Substitutions in a minibinder directed against an ArsF family protein

The target is a nitrophenyl compound nitroreductase subunit ArsF family protein from Bacteroidota.

Target sequence: MEVLDFHSTHRCMTCNAIEANTKYTLNTYFAKELKENKITFQVINVDEKKNEKIAEKFEASGTSLILNVIKNGKETQINLTDFAFMNGNDQEAFSKELKDKINAELKML

Starting binder sequence: NISFKDLAKIPKSETEEEIEALHKKYEKELVGILSNREMGLFDMNYDRSMAKLKRKLKAKKAKASQ

Every effect on binding described here comes from a computed interface score rather than an experiment, and the structures are likewise predictions.

The first mutant combines E20I in the binder's second helix with M44L in its third, and it scores level with the starting design. I20 still lies against target H10 but cannot form the glutamate's hydrogen bond, while leucine replaces methionine as a nonpolar partner for target F85. The hydrogen bond appears dispensable, and the starting design remains the current lead.

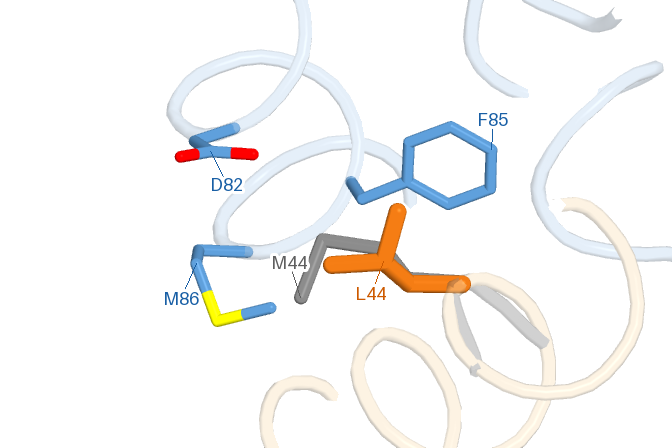
M44L beside target D82, F85 and M86, with the old side chain in gray, the new one in orange and target residues in blue. The close-ups each come from a single predicted structure, whose polar contacts are dashed; some don't hold up in repeat predictions, and the text doesn't count them.

Combining M44L with R37K and N45V, all in the third helix, is predicted to be neutral. Lysine, long and positively charged like arginine, preserves the contact with target M86, and L44 again meets target F85. Neither residue at position 45 engages the target steadily. These substitutions are not kept.

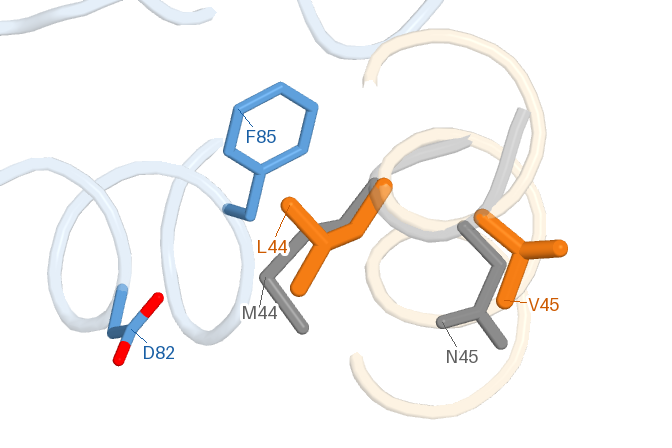
M44L and N45V with target D82 and F85.

With E27F, R37A, D47M and A51S, predicted binding is weaker. F27 still touches target M13 but gives up the hydrogen bond to its backbone. Binder M47 loses the aspartate's hydrogen bonds to target T63 and lies instead against target H10, C12 and C15, while A37 and S51 scarcely reach target M86 and S61, respectively. The new packing apparently fails to offset these losses.

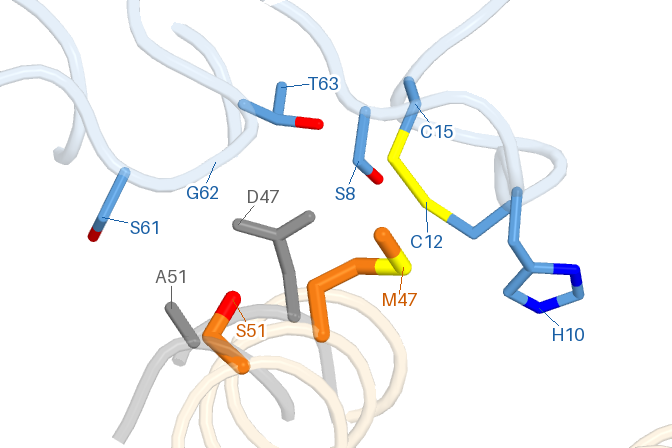
D47M and A51S among target H10, C12, C15, S61 and T63.

The mutant carrying E20L, E27P and D47E scores far below the current lead. It has no reliable placement on the target, so its contacts cannot be interpreted. Proline may distort the second helix as well as remove the hydrogen bond to target M13, but its effect cannot be separated from the others.

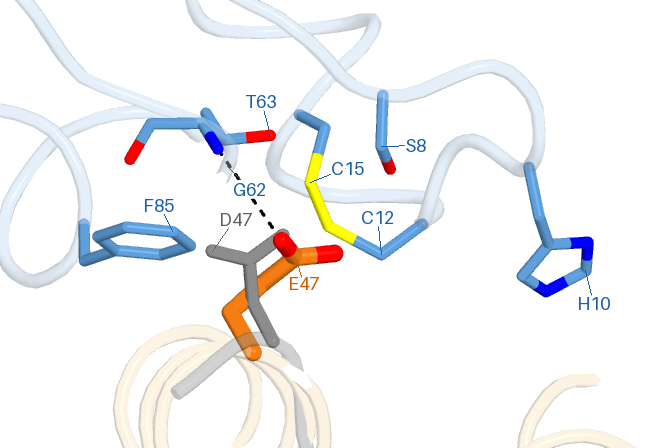
Binder D47E with target H10, C12, C15, T63 and F85.

Together, E20D, N36G and G40V are predicted to weaken binding. D20 preserves the hydrogen bond to target H10, whereas G36, early in the third helix, loses the one to the backbone of target N89. Valine at 40 adds packing against target F85 and M86 where glycine hardly touches the surface. Either the lost bond or the added bulk could be responsible.

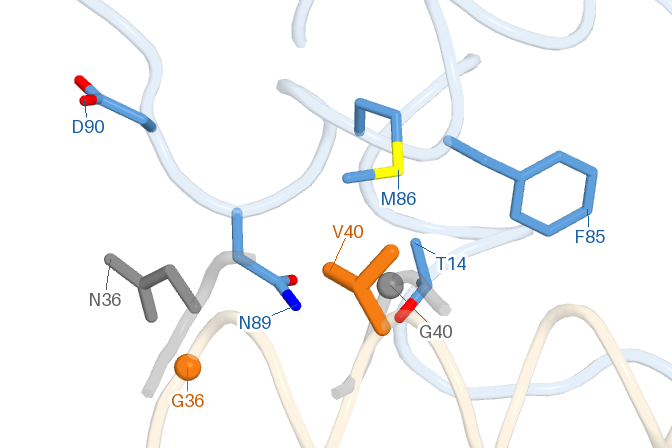
G40V and N36G near target T14, F85, M86 and N89.

The third-helix pair D43Y and D47N is far inferior by the score. In the current lead, binder D43 hydrogen-bonds to both the backbone and side chain of target T14, and binder D47 does the same with target T63. The mutant's binding mode is uncertain, but a bulky tyrosine seems unlikely to reproduce the bonds of a compact carboxylate.

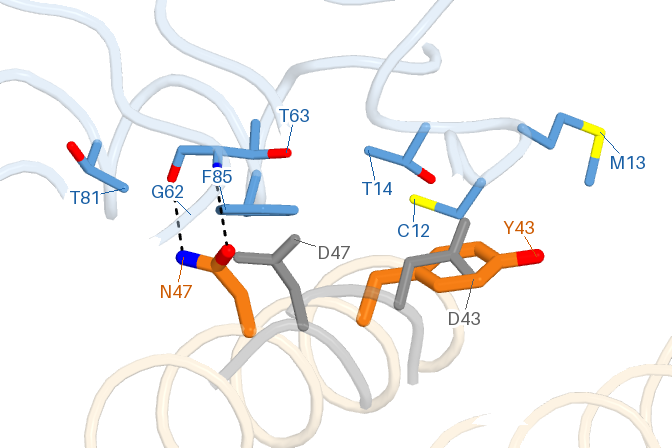
Binder D47N and D43Y with target C12, T14, T63 and F85.

Introducing R37H, D43P and R55H is predicted to be strongly deleterious. No dependable model of the complex emerges. The original residues contact target M86, T14 and S61, respectively, and proline is a plausible liability because it both removes the carboxylate at 43 and interrupts the backbone hydrogen bonding of a helix.

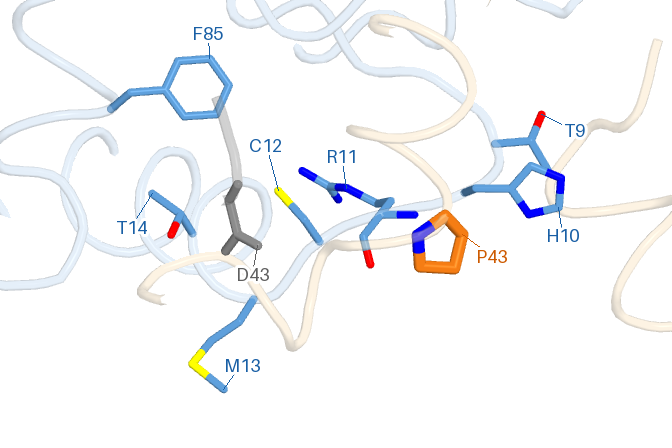
D43P, laid onto the earlier design's pose, near target C12, M13, T14 and F85.

Predicted binding is much weaker for the combination of E20Q, E27Q, G40F and D43E. Its position on the target is unresolved, leaving only chemical inference. Glutamate retains the charge at 43 but extends it by one methylene group, and phenylalanine may crowd the space between binder position 40 and target T14, F85 and N89.

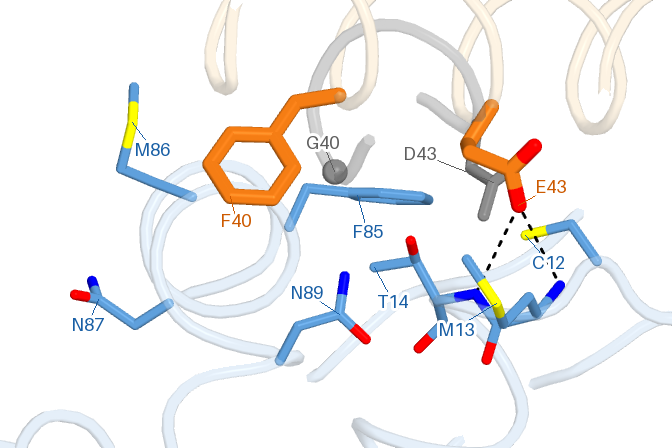
D43E and G40F with target T14, F85, M86 and N89.

The next mutant joins E20I, R37K, M44L and D47V, and it scores above the starting design. I20, K37 and L44 maintain contact with target H10, M86 and F85, respectively. Binder V47 gives up the hydrogen bonds to target T63 but stays against F85, and binder K54 replaces R55 as a hydrogen-bond partner of target S61. D47V is the only substitution not already seen in a neutral mutant, which suggests, without isolating it, that a small nonpolar group suits this site better than a charge that must shed water. All four substitutions pass into the new lead.

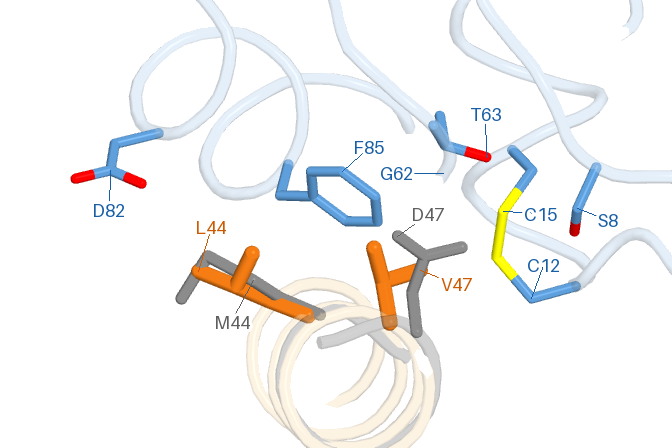
Binder D47V and M44L near target G62, T63, D82 and F85.

S3T and S13A, both in binder loops, are predicted to be beneficial and are carried forward. Neither position has a persistent target contact before or after substitution. A hydrogen bond appears elsewhere, between binder H23 and target H10, but the contacts do not explain how the loop changes produce the gain.

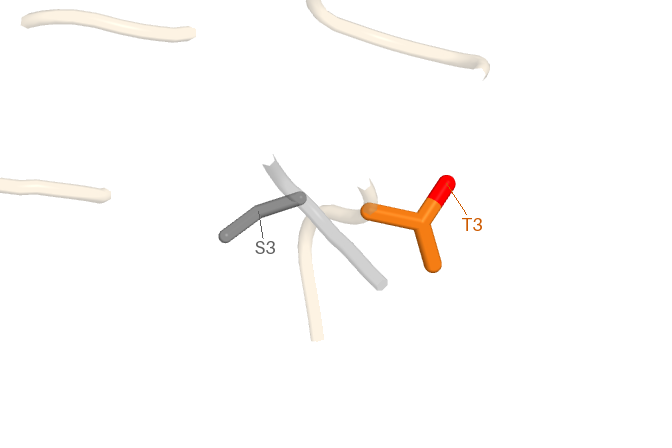
S3T, with no target residue near enough to be drawn.

A mutant with P11F, I20E and R48K leaves predicted binding essentially unchanged and is not retained. Position 11, in the first helix, makes no steady contact in either form. Glutamate at 20 rests against target H10 as isoleucine does, and lysine at 48 conserves the salt bridge to target D82, so the main interactions change little.

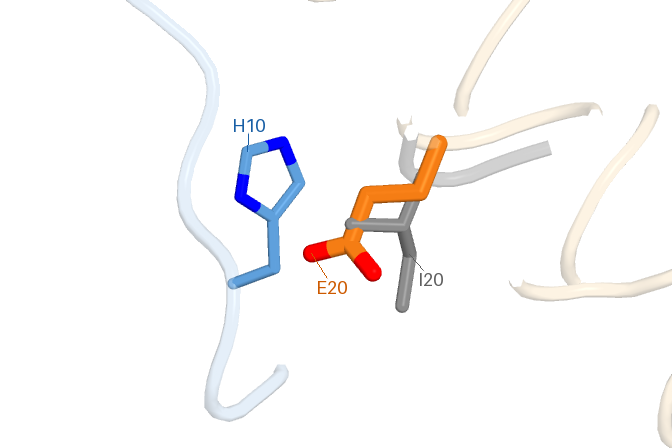
I20E beside target H10.

K37D, D43M and L44V together are predicted to weaken binding greatly. The mutant cannot be positioned with confidence. Methionine lacks the oxygens through which D43 bonds to target T14, and the shorter side chains at 37 and 44 may also withdraw packing from target M86 and F85.

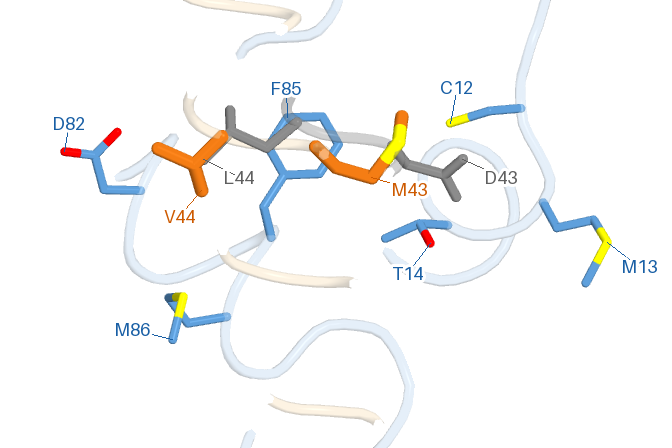
D43M and L44V with target C12, T14, D82 and F85.

The third-helix set L41A, D43E, Y46V and K54L scores far below the current lead. The binder shifts on the target, with E43 still hydrogen-bonded to target T14 and now also to the backbone of M13. However, A41 only grazes target M86, V46 loses the tyrosine's contact with target H10, and L54 loses the bond to target S61. Bonds at position 43 thus seem insufficient when the surrounding contacts erode, although the longer glutamate may itself contribute to the shift.

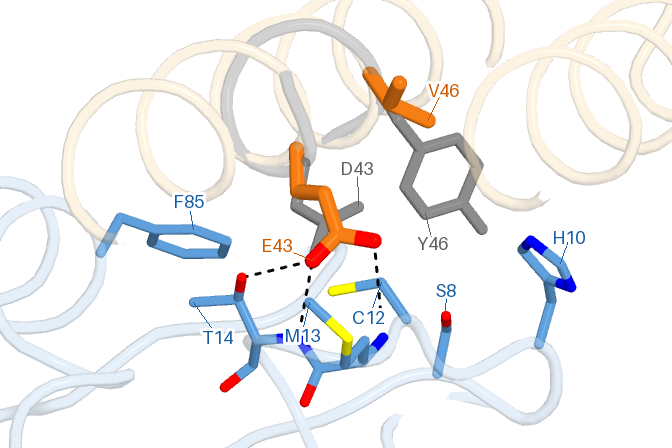
D43E and Y46V near target H10, C12, M13 and T14.

With E16I, I20N and R48K, predicted binding is stronger, and this mutant becomes the current lead. Position 16, in the second helix, has no stable target contact in either form. N20 stays against target H10 and K48 retains the salt bridge to target D82, while binder K24 loses its contact with H10. These contacts offer no clear reason for the improvement.

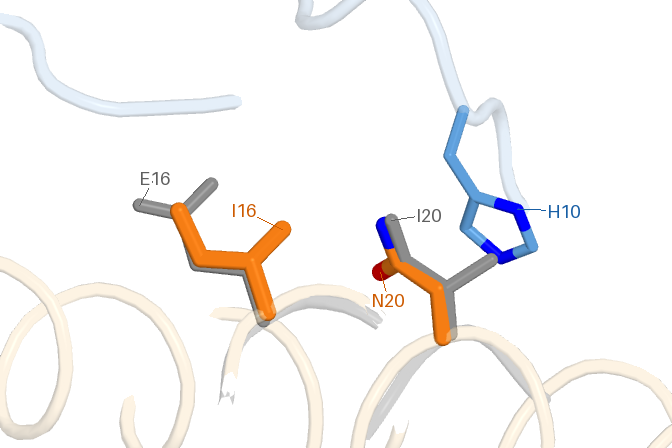
I20N and E16I with target H10.

The mutant bearing L44Q and A62L is superior by the score, and both substitutions are kept. Glutamine preserves the packing against target F85 and adds a hydrogen bond to target D82, which loses its salt bridge to binder K48. Binder V47 gains contact with target G62 and T63, whereas position 62, late in the binder's third helix, still has no steady partner. Glutamine plausibly suits a site where an aromatic ring adjoins an acid, though it is not tested alone.

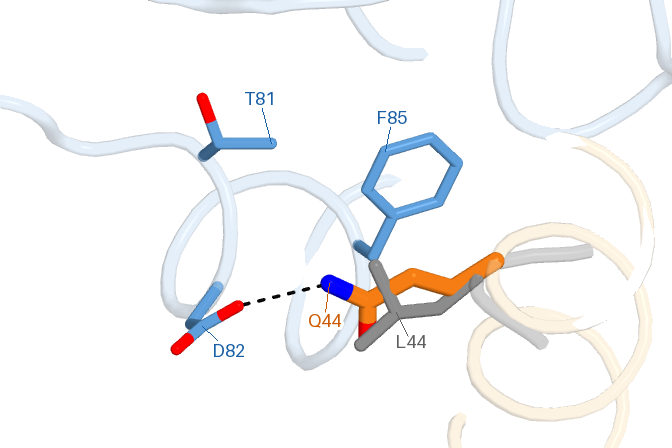
L44Q beside target T81, D82 and F85.

N20H, E27L and N36D are jointly predicted to be highly deleterious. H20 keeps the contact with target H10, but L27 no longer engages target M13, and D36 touches target N89 without the former hydrogen bonds. Unlike asparagine, a charged aspartate side chain cannot donate such a bond. The loss of polar anchors on two helices is a likely explanation.

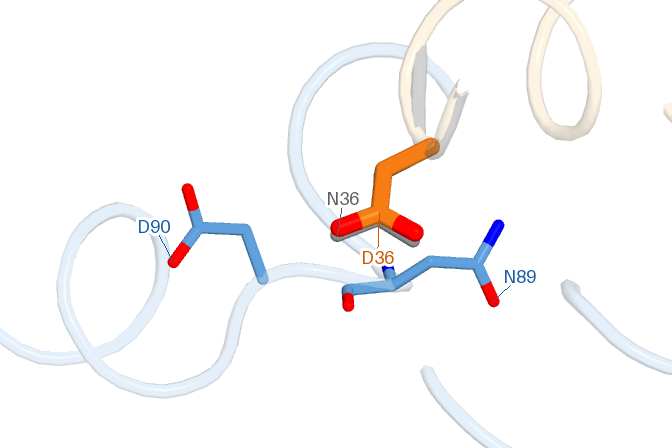
N36D with target N89 and D90.

The combination of E27V, G40H, Q44Y and K54S scores far below the current lead, and its modelled placement is unreliable. It replaces the side chains that hydrogen-bond to target M13 and D82, along with the lysine that now forms a salt bridge to target D47. Rings at 40 and 44 may also crowd target F85.

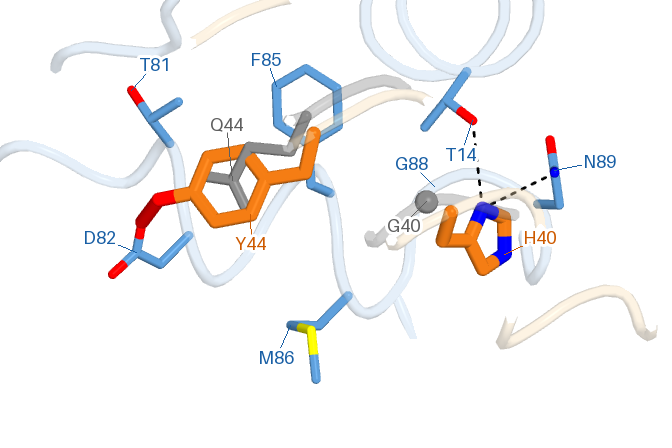
G40H and Q44Y among target T14, D82, F85, M86 and N89.

The best design overall is therefore the mutant that introduces L44Q and A62L. It scores far above the starting design, from which it differs by S3T, S13A, E16I, E20N, R37K, M44Q, D47V, R48K and A62L, and its interface is predicted with confidence.

Final binder sequence: NITFKDLAKIPKAETIEEINALHKKYEKELVGILSNKEMGLFDQNYVKSMAKLKRKLKAKKLKASQ

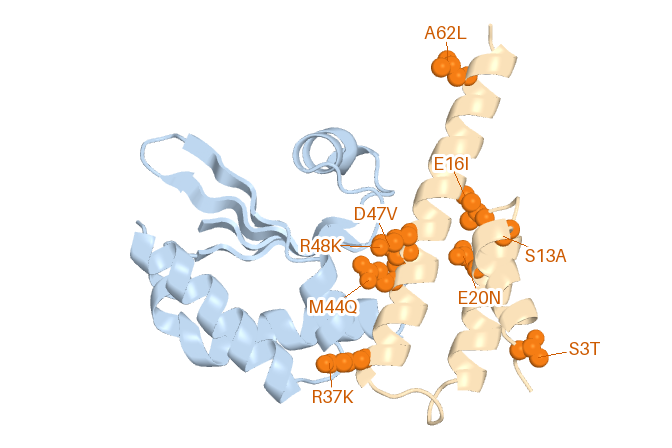
The whole final complex, with the target in pale blue, the binder in pale orange and side chains that differ from the start as orange spheres.

Against this target, the predictions favor a binder that keeps three polar anchors: D43 for target T14, E27 for the backbone of target M13, and N36 for target N89. They also favor glycine at 40, close to the target surface. Every mutant altering one of these positions scores lower, even with conservative replacements, although each carries other substitutions too. Added bulk at 40, proline within the contacting helices, and the combined trimming of L41, Y46 and K54 are best avoided, with the same caveat.

Around target F85, the preferred design places a compact nonpolar valine at 47 and, at 44, a glutamine that can both pack and hydrogen-bond to target D82. A long side chain at 37, lysine or arginine, covers target M86, and K54 supplies a positive charge opposite target D47. Binder Y46 against target H10, H23 against target C12, and V31 and M39 against target M13 provide further packing. Position 20, also beside H10, appears permissive, since acidic, nonpolar and amide side chains all occur there in leading designs.